Replacements in an antibody Fv against an XRE family transcriptional regulator

The target is an XRE family transcriptional regulator from Cyanophyceae, and the chain shown may be only one domain of it. Proteins of this family typically bind DNA through a helix-turn-helix fold.

Target sequence: MIDSKPLSTQYINDVLSRQPLEPLEYCQRWVEIPPEERGYRKACIAALAEATALSPRTINDWGANFERRPDHVLHVLRMADMLNQIRKIVLPPDYPQK

Starting Fv, VH then VL: VH: EVQLVQSGAEVKKPGASVKVSCKASGYNFEAFAIYWVRQAPGQGLEWIGEIDPLDGETNFNEKFKSRATLTVDTSTSTAYLELSSLRSEDTAVYYCARLEFESYWGQGTLVTVSS VL: DIQMTQSPSSLSASVGDRVTITCKASQNVRRRLAWFQQKPGKAPKGLIRSANKLYSGVPSRFSGSGSGTDFTLTISSLQPEDFATYYCQQDRSAPVTFGQGTKVEIK

Modelled complex:
């Protein structure tokens, strides 16, 4: 099912200007587990590893809020964010996702 | 291909300990938790605990916490369950599993505890 | 601990039947509910996670529904390979707990 909520004007502007995207914000948008539930950090590490092609150990070393990440990662995460939005539009709602 | 391959069946006397291994392959071992679940003959499934191979963090069913030890060896991608002070009611098939996004189970290890 | 109670404990059904199994949690588990299938002498196999999401490779005749405390597994048209025991499982809070199982037998 395509999400019927419109994207905010600020989010659209950030995407169009290719603003960097912090790991925590990426996880808040794309990780389905709520932050307060069991397994949230593990799901975040898995999602970030998938998006960046980096090891889970490297991502875990970025700290509790992933604050020690390399700057180049922020652009990779913006591109992954854009790709995820495109997939929601292009793929059928029931298409298998990892 | 993801596989979890467990060590072979064990026969133990009451009071002994057992150590079951679970060798993972086909995926990044540190990315996913390993669950340990047992099933007594004719009974349902019982969670023993879980371990995160990334940092060794564990979470246990209180029933087993004083007797169970979960460890990993990341160099061999192997998880271990050690259960001490065995009793006859510990006779069961012991499984390791990776369950978070995809469901992969080891083949099970029968542990028989008898006098 | 959160207790998981399945109904029925067993049922007999024919190929082609619609089968419904229920699972009731003693406390709110939100959507942290999974369903597993187990055949004799085999390890369990995941069917459903997060109440209604199929594990990869699971046939679409399996579906799950519910949230909170009341959950349902449905097999829309039972196949010969579906005769097994089914377990629900919550993982919202430790200890992770399973239902007692529902055995689906051939009529």
């Amino acid at each position: 099912m395509i999400d019927s909520k419109p994207l905010s004007t600020q989010y659209i502007n950030d995407v169009l200007s290719r603003q960097p995207l912090e790991p925590l914000e990426y996880c808040q948008r794309w990780v389905e587990i709520p932050p307060e539930e069991r397994g949230y950090r593990k799901a975040c590490i898995a999602a970030l590893a998938e998006a960046t092609a980096l090891s889970p150990r490297t991502i875990n070393d970025w700290g509790a809020n992933f604050e020690r990440r390399p700057d180049h990662v922020l652009h990779v995460l913006r591109m992954a964010d854009m790709l995820n939005q495109i997939r929601k539009i292009v793929l059928p709602p029931d298409y298998p996702q990892k | 291909e993801v596989q979890l391959v467990q060590s072979g069946a064990e026969v133990k006397k009451p009071g002994a300990s057992v150590k079951v291994s679970c060798k993972a392959s086909g995926y990044n071992f540190e990315a996913f938790a390993i669950y340990w679940v047992r099933q007594a003959p004719g009974q349902g499934l019982e969670w023993i605990g879980e371990i995160d191979p990334l940092d060794g963090e564990t979470n246990f069913n209180e029933k087993f916490k004083s007797r169970a030890t979960l460890t990993v060896d990341t160099s061999t991608s192997t998880a271990y369950l050690e259960l001490s002070s065995l009793r006859s009611e510990d006779t069961a098939v012991y499984y390791c599993a990776r369950l978070e996004f995809e469901s992969y189970w080891g083949q099970g290890t029968l542990v028989t505890v008898s006098s | 601990d959160i207790q998981m109670t399945q109904s029925p404990s067993s049922l007999s059904a024919s190929v082609g039947d619609r089968v419904t199994i229920t699972c009731k949690a003693s406390q709110n588990v939100r959507r942290r509910l999974a369903w597993f299938q187990q055949k004799p002498g085999k390890a369990p196999k995941g069917l459903i996670r997060s109440a209604n999401k199929l594990y990869s490779g699971v046939p679409s005749r399996f579906s799950g529904s519910g949230s909170g405390t009341d959950f349902t597994l449905t097999i829309s048209s039972l196949q010969p390979e579906d005769f097994a025991t089914y377990y629900c499982q919550q993982d919202r809070s430790a200890p992770v707990t399973f239902g007692q199982g529902t055995k689906v037998e051939i009529k």

Residues are numbered sequentially along each chain, not by an antibody scheme. The structures are computed models, and every effect on binding is likewise read from a structure prediction model's view of the interface; nothing here is measured.

The site combines helices and loops. The helices present Lys42, Ala43, Ile45, Ala46, Ala49, Pro56, Arg57 and Asn60; the loops present Glu32, Ile33, Glu37 and Arg38, plus a stretch near the C-terminus from Asp94 to Lys98. It is therefore a mixed surface, with acidic and basic residues set around small nonpolar ones.

In the starting model, VH covers the helices. Asn28 rests against Pro56, Glu30 pairs with Arg57 and makes a backbone hydrogen bond to Lys42, Asp52 pairs with Lys42, Leu54 sits over Pro56, Arg57 and Asn60, and Glu50 pairs with Arg38. VL faces the acidic loop: Arg30 pairs with Glu36 and Glu37, Arg32 with Glu37, and Lys53 with Glu32. The backbone of VL Asp91 also hydrogen-bonds to Arg38. This design is the first current lead.

1. The first mutant carries VL arginine 32 to tyrosine, in CDR-L1. It is predicted to behave as a compromised binder beside the current lead, which stays in place. Arg32 forms a salt bridge with target Glu37 and its side chain hydrogen-bonds to the backbone of Arg38, despite lying close to that residue's like charge. The model gives no reliable placement for Tyr32. The likely cost is the positive charge facing Glu37, which tyrosine cannot replace.

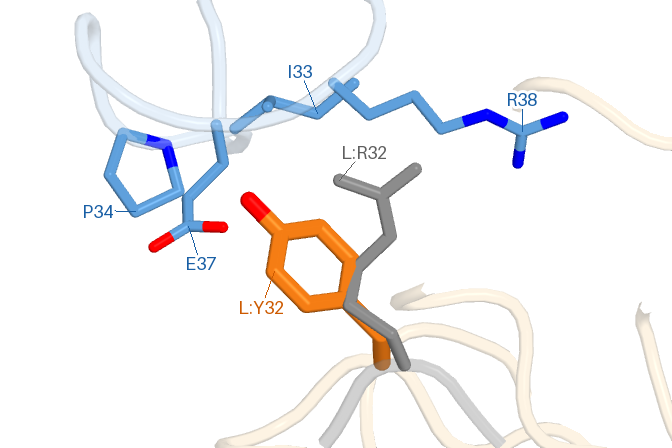
VL arginine 32 to tyrosine, with the old side chain in gray, the new one in orange, and target residues Ile33, Pro34, Glu37 and Arg38 in blue. Each close-up shows one of several predicted models, with close polar atoms joined by dashes; a bond that most other predictions lack is treated as absent in the text.

2. The next mutant carries VH leucine 54 to phenylalanine, in CDR-H2. Once it is introduced, the modelled interaction with the target weakens, and the current lead is kept. Leu54 lies against target Pro56, Arg57 and Asn60. Phe54 is also nonpolar, but its position is not predicted with confidence. A plausible reading is that the bulkier, flat ring fits this spot less well than leucine does.

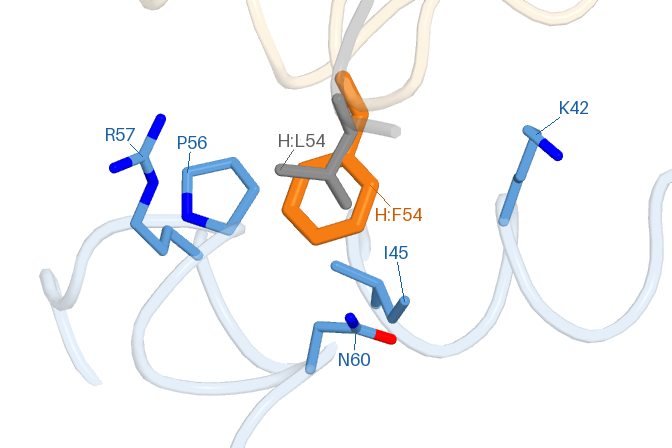
VH leucine 54 to phenylalanine, with target residues Lys42, Ile45, Pro56, Arg57 and Asn60.

3. Here the replacement is VH glutamate 50 to methionine, in CDR-H2. Under it, predicted affinity for the target goes down, so the current lead does not change. Glu50 forms a salt bridge with target Arg38. Methionine is of similar length but uncharged, and the model cannot place it dependably. The loss of a negative charge opposite Arg38 probably accounts for the result.

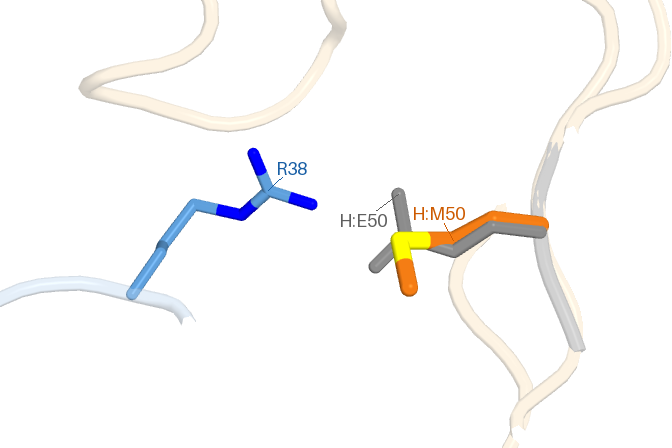
VH glutamate 50 to methionine, laid onto the earlier design's pose, with target residue Arg38.

4. This mutant has VL arginine 92 to aspartate, in CDR-L3. Summed up in a word, the prediction is worse, and the current lead stands. Arg92 makes only slight contact with target Arg38, a residue of like charge. Aspartate might be expected to suit Arg38 better, yet its pose is uncertain and the prediction goes the other way. The contacts do not explain why.

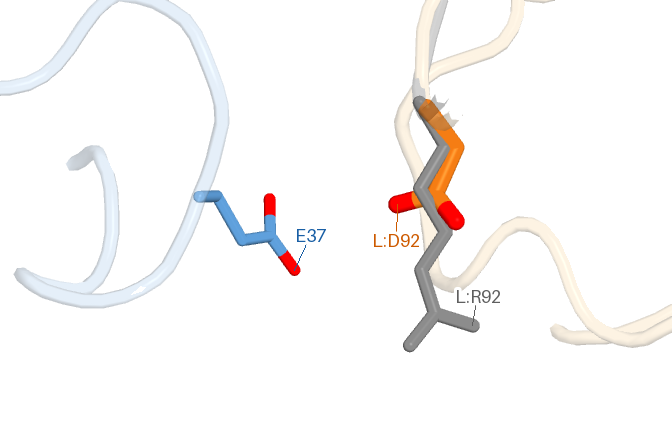
VL arginine 92 to aspartate, laid onto the earlier design's pose, with target residue Glu37.

5. At the same position, this mutant has VL arginine 92 to serine. It is expected to behave as a compromised binder, and the current lead is retained. Serine is small, polar and uncharged, so it removes the like charge near Arg38 without adding an opposite one. Its placement is also unsettled. Arginine is preferred to both replacements tried here, although its slight contact with Arg38 does not show what it contributes.

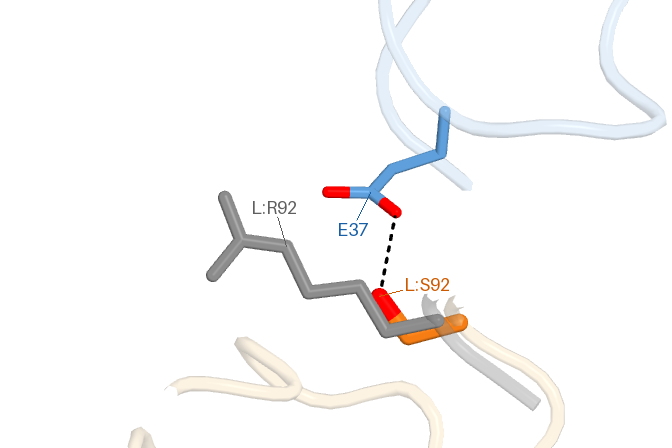
VL arginine 92 to serine, with target residue Glu37.

6. The replacement now is VL arginine 30 to phenylalanine, in CDR-L1. Once it is made, the computed interaction with the target weakens, and the current lead is unchanged. Arg30 forms salt bridges with target Glu36 and Glu37 and also lies against Glu37. The model finds no dependable position for Phe30. The simplest inference is that an acidic patch wants a positive charge, and a nonpolar ring offers none.

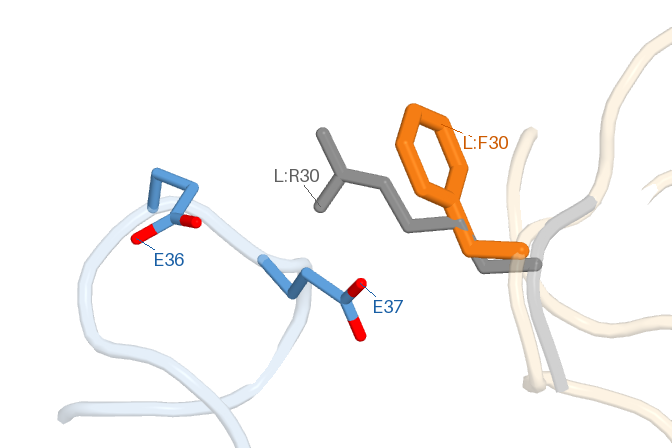
VL arginine 30 to phenylalanine, with target residues Glu36 and Glu37.

7. This mutant carries VH phenylalanine 101 to asparagine, in CDR-H3. Under this replacement, predicted affinity for the target goes up, and the mutant becomes the current lead. Neither Phe101 nor Asn101 holds a lasting contact with the target. The visible change is in CDR-H1, where Ala31 and Phe32 now rest against target Ala46. That may be part of the gain, but the contacts do not show how residue 101 brings it about.

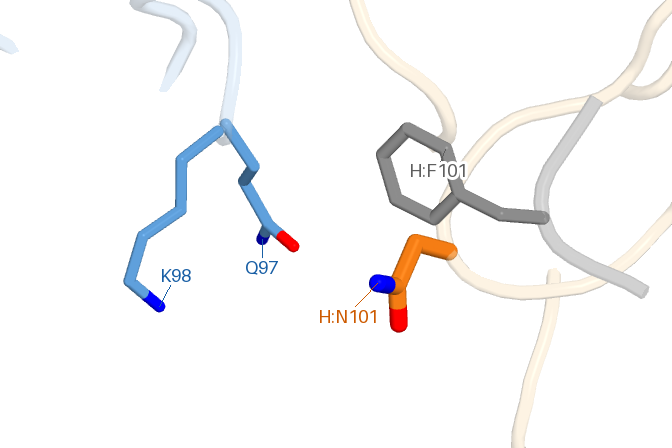
VH phenylalanine 101 to asparagine, with target residues Gln97 and Lys98.

8. With Asn101 carried forward, the replacement is VH glutamate 30 to tyrosine, in CDR-H1. In a word, the predicted result is worse, and by a large margin; the current lead remains. Glu30 pairs with target Arg57, lies against Pro56, and makes a hydrogen bond from its backbone to Lys42. Tyr30 has no trustworthy pose. Losing the negative charge that faces Arg57 is the likeliest problem.

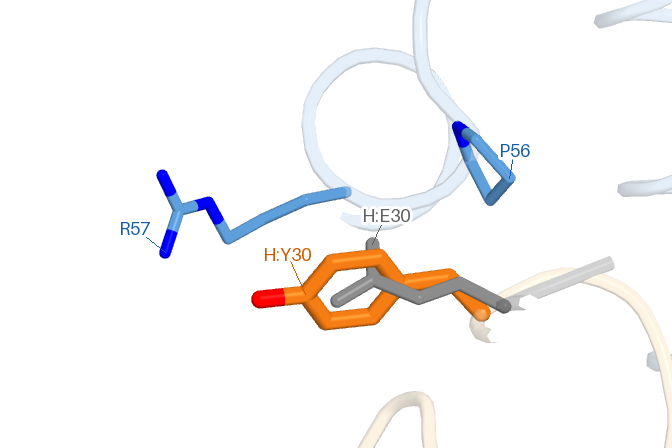
VH glutamate 30 to tyrosine, with target residues Pro56 and Arg57.

9. This mutant places VH leucine 54 to phenylalanine in the lead that carries Asn101. It is predicted to behave as a badly compromised binder, and the current lead is kept. In this background Leu54 still covers target Pro56, Arg57 and Asn60, and its backbone also hydrogen-bonds to Arg57. Phe54 is not placed with confidence. As in the starting design, the larger aromatic side chain probably fits poorly where leucine is accommodated.

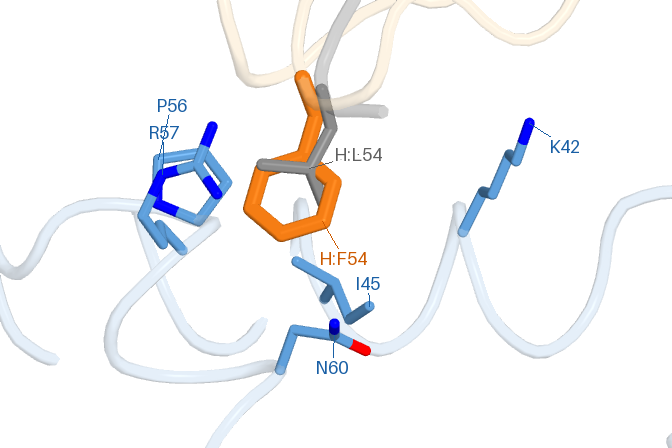
VH leucine 54 to phenylalanine in the lead with Asn101, showing target residues Lys42, Ile45, Pro56, Arg57 and Asn60.

10. Attention moves to VL serine 56 to leucine, in CDR-L2. Once it is introduced, the modelled interaction persists essentially unaltered, and the replacement is not carried forward. Ser56 makes only light contact with target Asp94, Tyr95 and Pro96. Leu56 settles against Pro96, a reasonable nonpolar pairing. That extra contact apparently adds little to the predicted binding.

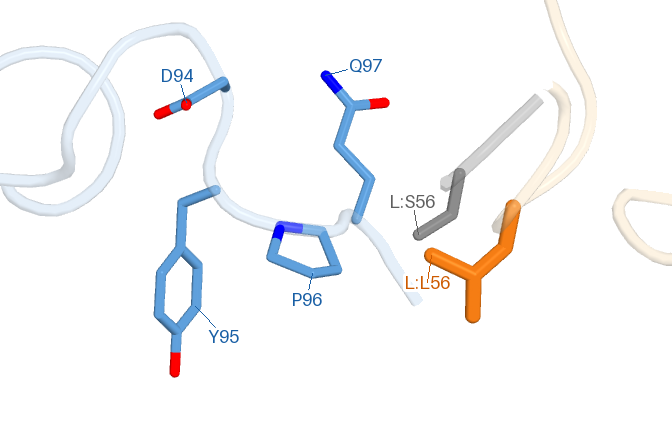
VL serine 56 to leucine, with target residues Asp94, Tyr95, Pro96 and Gln97.

11. The same position now takes VL serine 56 to aspartate. Under this replacement, predicted affinity for the target holds roughly steady, and the current lead continues with Ser56. The Asp56 side chain hydrogen-bonds to the backbone of target Gln97 and also lies against that residue. Nonpolar leucine and charged aspartate thus find different partners with much the same outcome, which suggests that this edge of the site is tolerant.

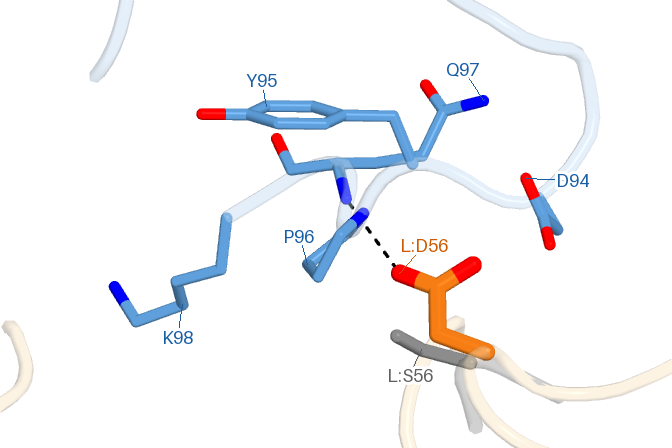
VL serine 56 to aspartate, with target residues Asp94, Tyr95, Pro96, Gln97 and Lys98.

12. This mutant carries VH glutamate 50 to aspartate. In a word, it is predicted to be worse, and far worse; the current lead stays. Glu50 pairs with target Arg38. Aspartate keeps the negative charge on a shorter side chain, yet the model cannot place it reliably. Taken with the methionine mutant, this suggests that the position needs both the charge and the reach of glutamate.

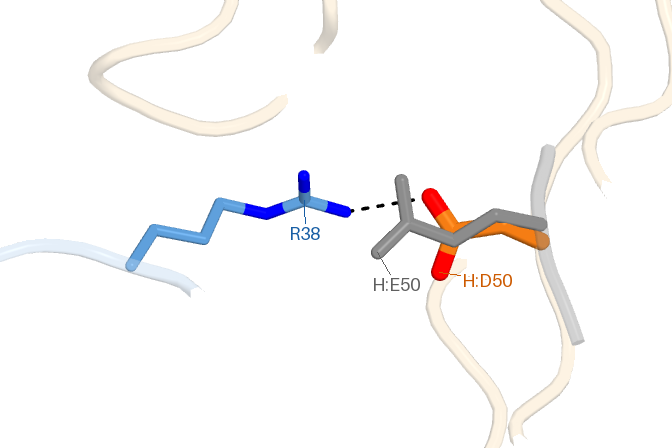
VH glutamate 50 to aspartate, with target residue Arg38.

13. Next comes VH aspartate 52 to tyrosine, in CDR-H2. It is predicted to behave as an improved binder and becomes the current lead, keeping Asn101. Asp52 lies against target Lys42 and forms a salt bridge with it. Tyr52 gives up that salt bridge but still lies against Lys42, while VH Glu57 now pairs with the lysine. The backbone hydrogen bond from Glu30 to Lys42 is lost. The inference is that tyrosine's broad aromatic surface suits the lysine while Glu57 supplies the charge.

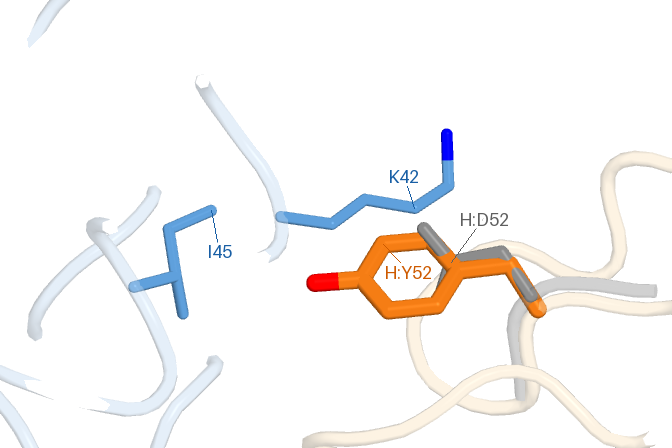
VH aspartate 52 to tyrosine, with target residues Lys42 and Ile45.

14. In the lead with Asn101 and Tyr52, the replacement is VL lysine 53 to isoleucine, in CDR-L2. Once it is introduced, the predicted interaction with the target weakens, and the current lead is retained. Lys53 paired with target Glu32 in the starting model but only grazes it in this lead. Ile53 touches Met1 and Glu32 just as lightly. Losing a positive charge near Glu32 is a possible cause, though such slight contacts leave it uncertain.

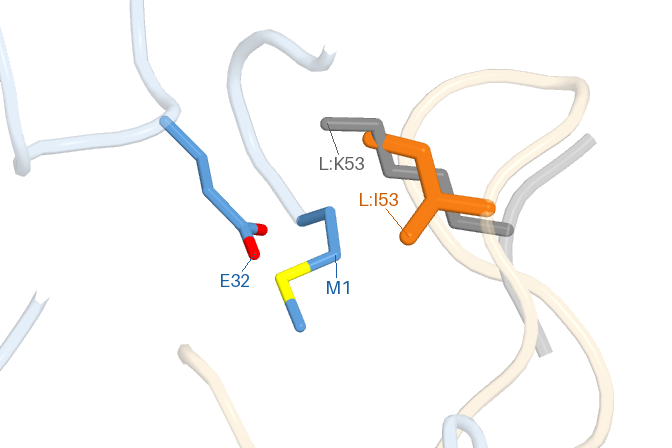
VL lysine 53 to isoleucine, with target residues Met1 and Glu32.

15. This mutant carries VH alanine 31 to leucine, in CDR-H1. Under it, predicted affinity for the target goes down, and the current lead is unchanged. Ala31 lies against target Ala46 and Pro56; Leu31 keeps both and adds Ile45. Leu54 also reaches Ile45, and VH Asp55 pairs with Lys42. In exchange, Asn28 and Glu30 lose their contacts with Pro56, and Phe32 loses Ala46. The larger side chain probably disturbs its neighbors more than its own new contact repays.

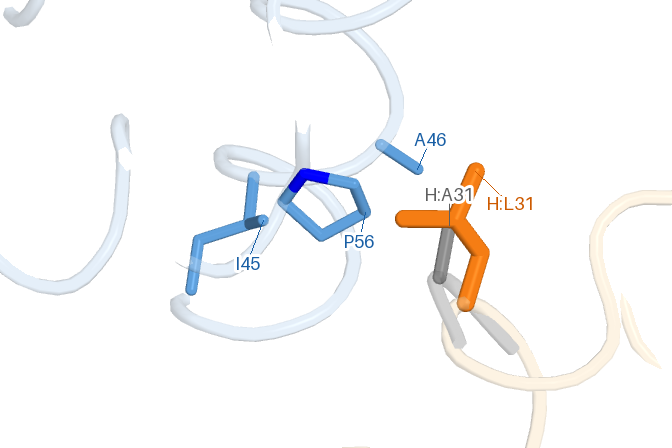
VH alanine 31 to leucine, with target residues Ile45, Ala46 and Pro56.

16. VL arginine 32 to tyrosine is now placed in the lead with Asn101 and Tyr52. In a word, the prediction is worse, by a wide margin, and the current lead stands. Arg32 here lies against target Glu37, forms a salt bridge with it, and hydrogen-bonds through its side chain to the backbone of Arg38. Tyr32 has no settled position. The missing positive charge opposite Glu37 remains the most likely explanation, as in the starting design.

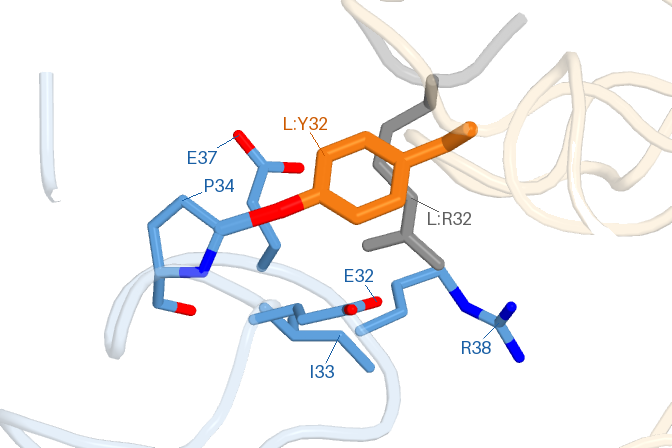
VL arginine 32 to tyrosine in the lead with Asn101 and Tyr52, showing target residues Glu32, Ile33, Pro34, Glu37 and Arg38.

17. This mutant carries VH tyrosine 52 to phenylalanine. It is predicted to behave as a compromised binder, so Tyr52 stays in the current lead. Both side chains lie against target Lys42, and the listed contacts do not separate them. The chemical difference is the hydroxyl group, so its polarity presumably matters beside the charged lysine, even though no hydrogen bond from it is seen.

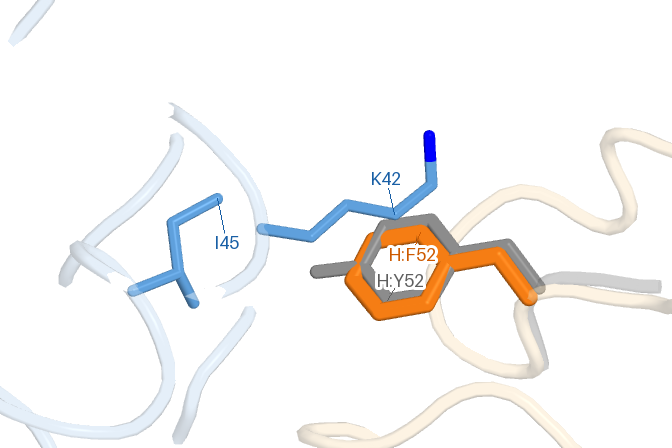
VH tyrosine 52 to phenylalanine, with target residues Lys42 and Ile45.

18. The replacement here is VH glutamate 100 to leucine, in CDR-H3. Once it is introduced, the modelled interaction with the target strengthens, and the mutant becomes the current lead. Glu100 only brushes target Ile33 and Ala43, whereas Leu100 settles firmly against Ala43. Nearby, the side chain of VH Glu102 gains a hydrogen bond to the backbone of Gln97. A nonpolar side chain plausibly suits this nonpolar spot better than a charged one.

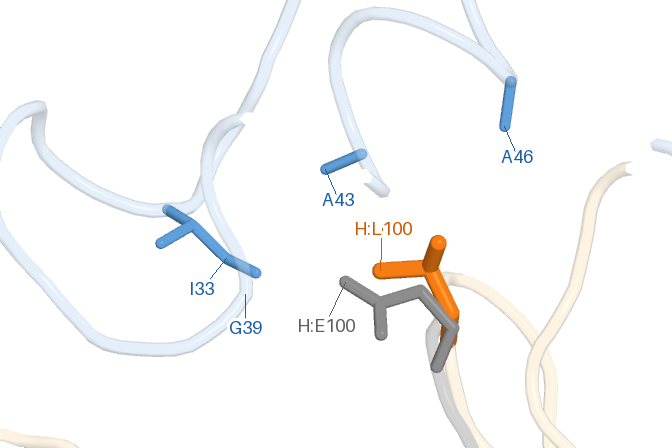
VH glutamate 100 to leucine, with target residues Ile33, Gly39, Ala43 and Ala46.

The last mutant is the best design overall, and it is predicted to be far better than the starting Fv. It carries three VH replacements: aspartate 52 to tyrosine, glutamate 100 to leucine, and phenylalanine 101 to asparagine. VL is unchanged.

Final Fv, VH then VL: VH: EVQLVQSGAEVKKPGASVKVSCKASGYNFEAFAIYWVRQAPGQGLEWIGEIYPLDGETNFNEKFKSRATLTVDTSTSTAYLELSSLRSEDTAVYYCARLLNESYWGQGTLVTVSS VL: DIQMTQSPSSLSASVGDRVTITCKASQNVRRRLAWFQQKPGKAPKGLIRSANKLYSGVPSRFSGSGSGTDFTLTISSLQPEDFATYYCQQDRSAPVTFGQGTKVEIK

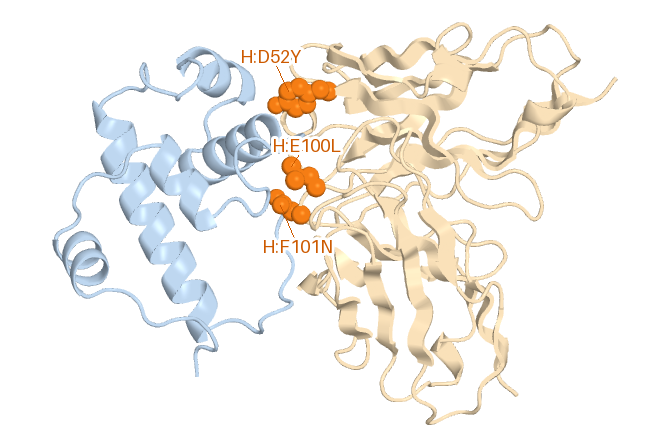
The whole final complex, with the target in pale blue, the binder in pale orange, and the side chains that differ from the start as orange spheres.

What this target wants from a binder, as far as the predictions go, is a set of well-matched charges around a closely fitted nonpolar center. On the VL side, they favor arginine at 30 and 32, facing the acidic loop at Glu37. Phenylalanine at 30 and tyrosine at 32 both lose that charge and are predicted to be worse. Arginine is also favored at 92 over aspartate or serine, for reasons the contacts leave open, and lysine at 53 over isoleucine, with only a tentative explanation.

On the VH side, glutamate at 50 is favored opposite Arg38; neither an uncharged side chain of similar length nor a shorter acidic one replaces it. Glutamate at 30, facing Arg57, is preferred to tyrosine. Position 52 favors tyrosine against Lys42, over both aspartate and phenylalanine, with Glu57 providing the opposite charge.

The nonpolar contacts look sensitive to size. Leucine at 54 is favored over phenylalanine against Pro56, Arg57 and Asn60, and alanine at 31 over leucine beside Ala46 and Pro56. At 100, leucine is favored over glutamate against Ala43. Asparagine at 101 is favored over phenylalanine, but without a direct contact to explain it. VL position 56 appears permissive, since serine, leucine and aspartate come out much alike.

The predictions therefore advise against removing charges that already have a partner on the target, shortening the acid that meets Arg38, or adding bulk where a smaller side chain already fits. They also caution that a new contact is no guarantee of a gain: leucine at VH 31 and both replacements at VL 56 add contacts without improving the predicted binding.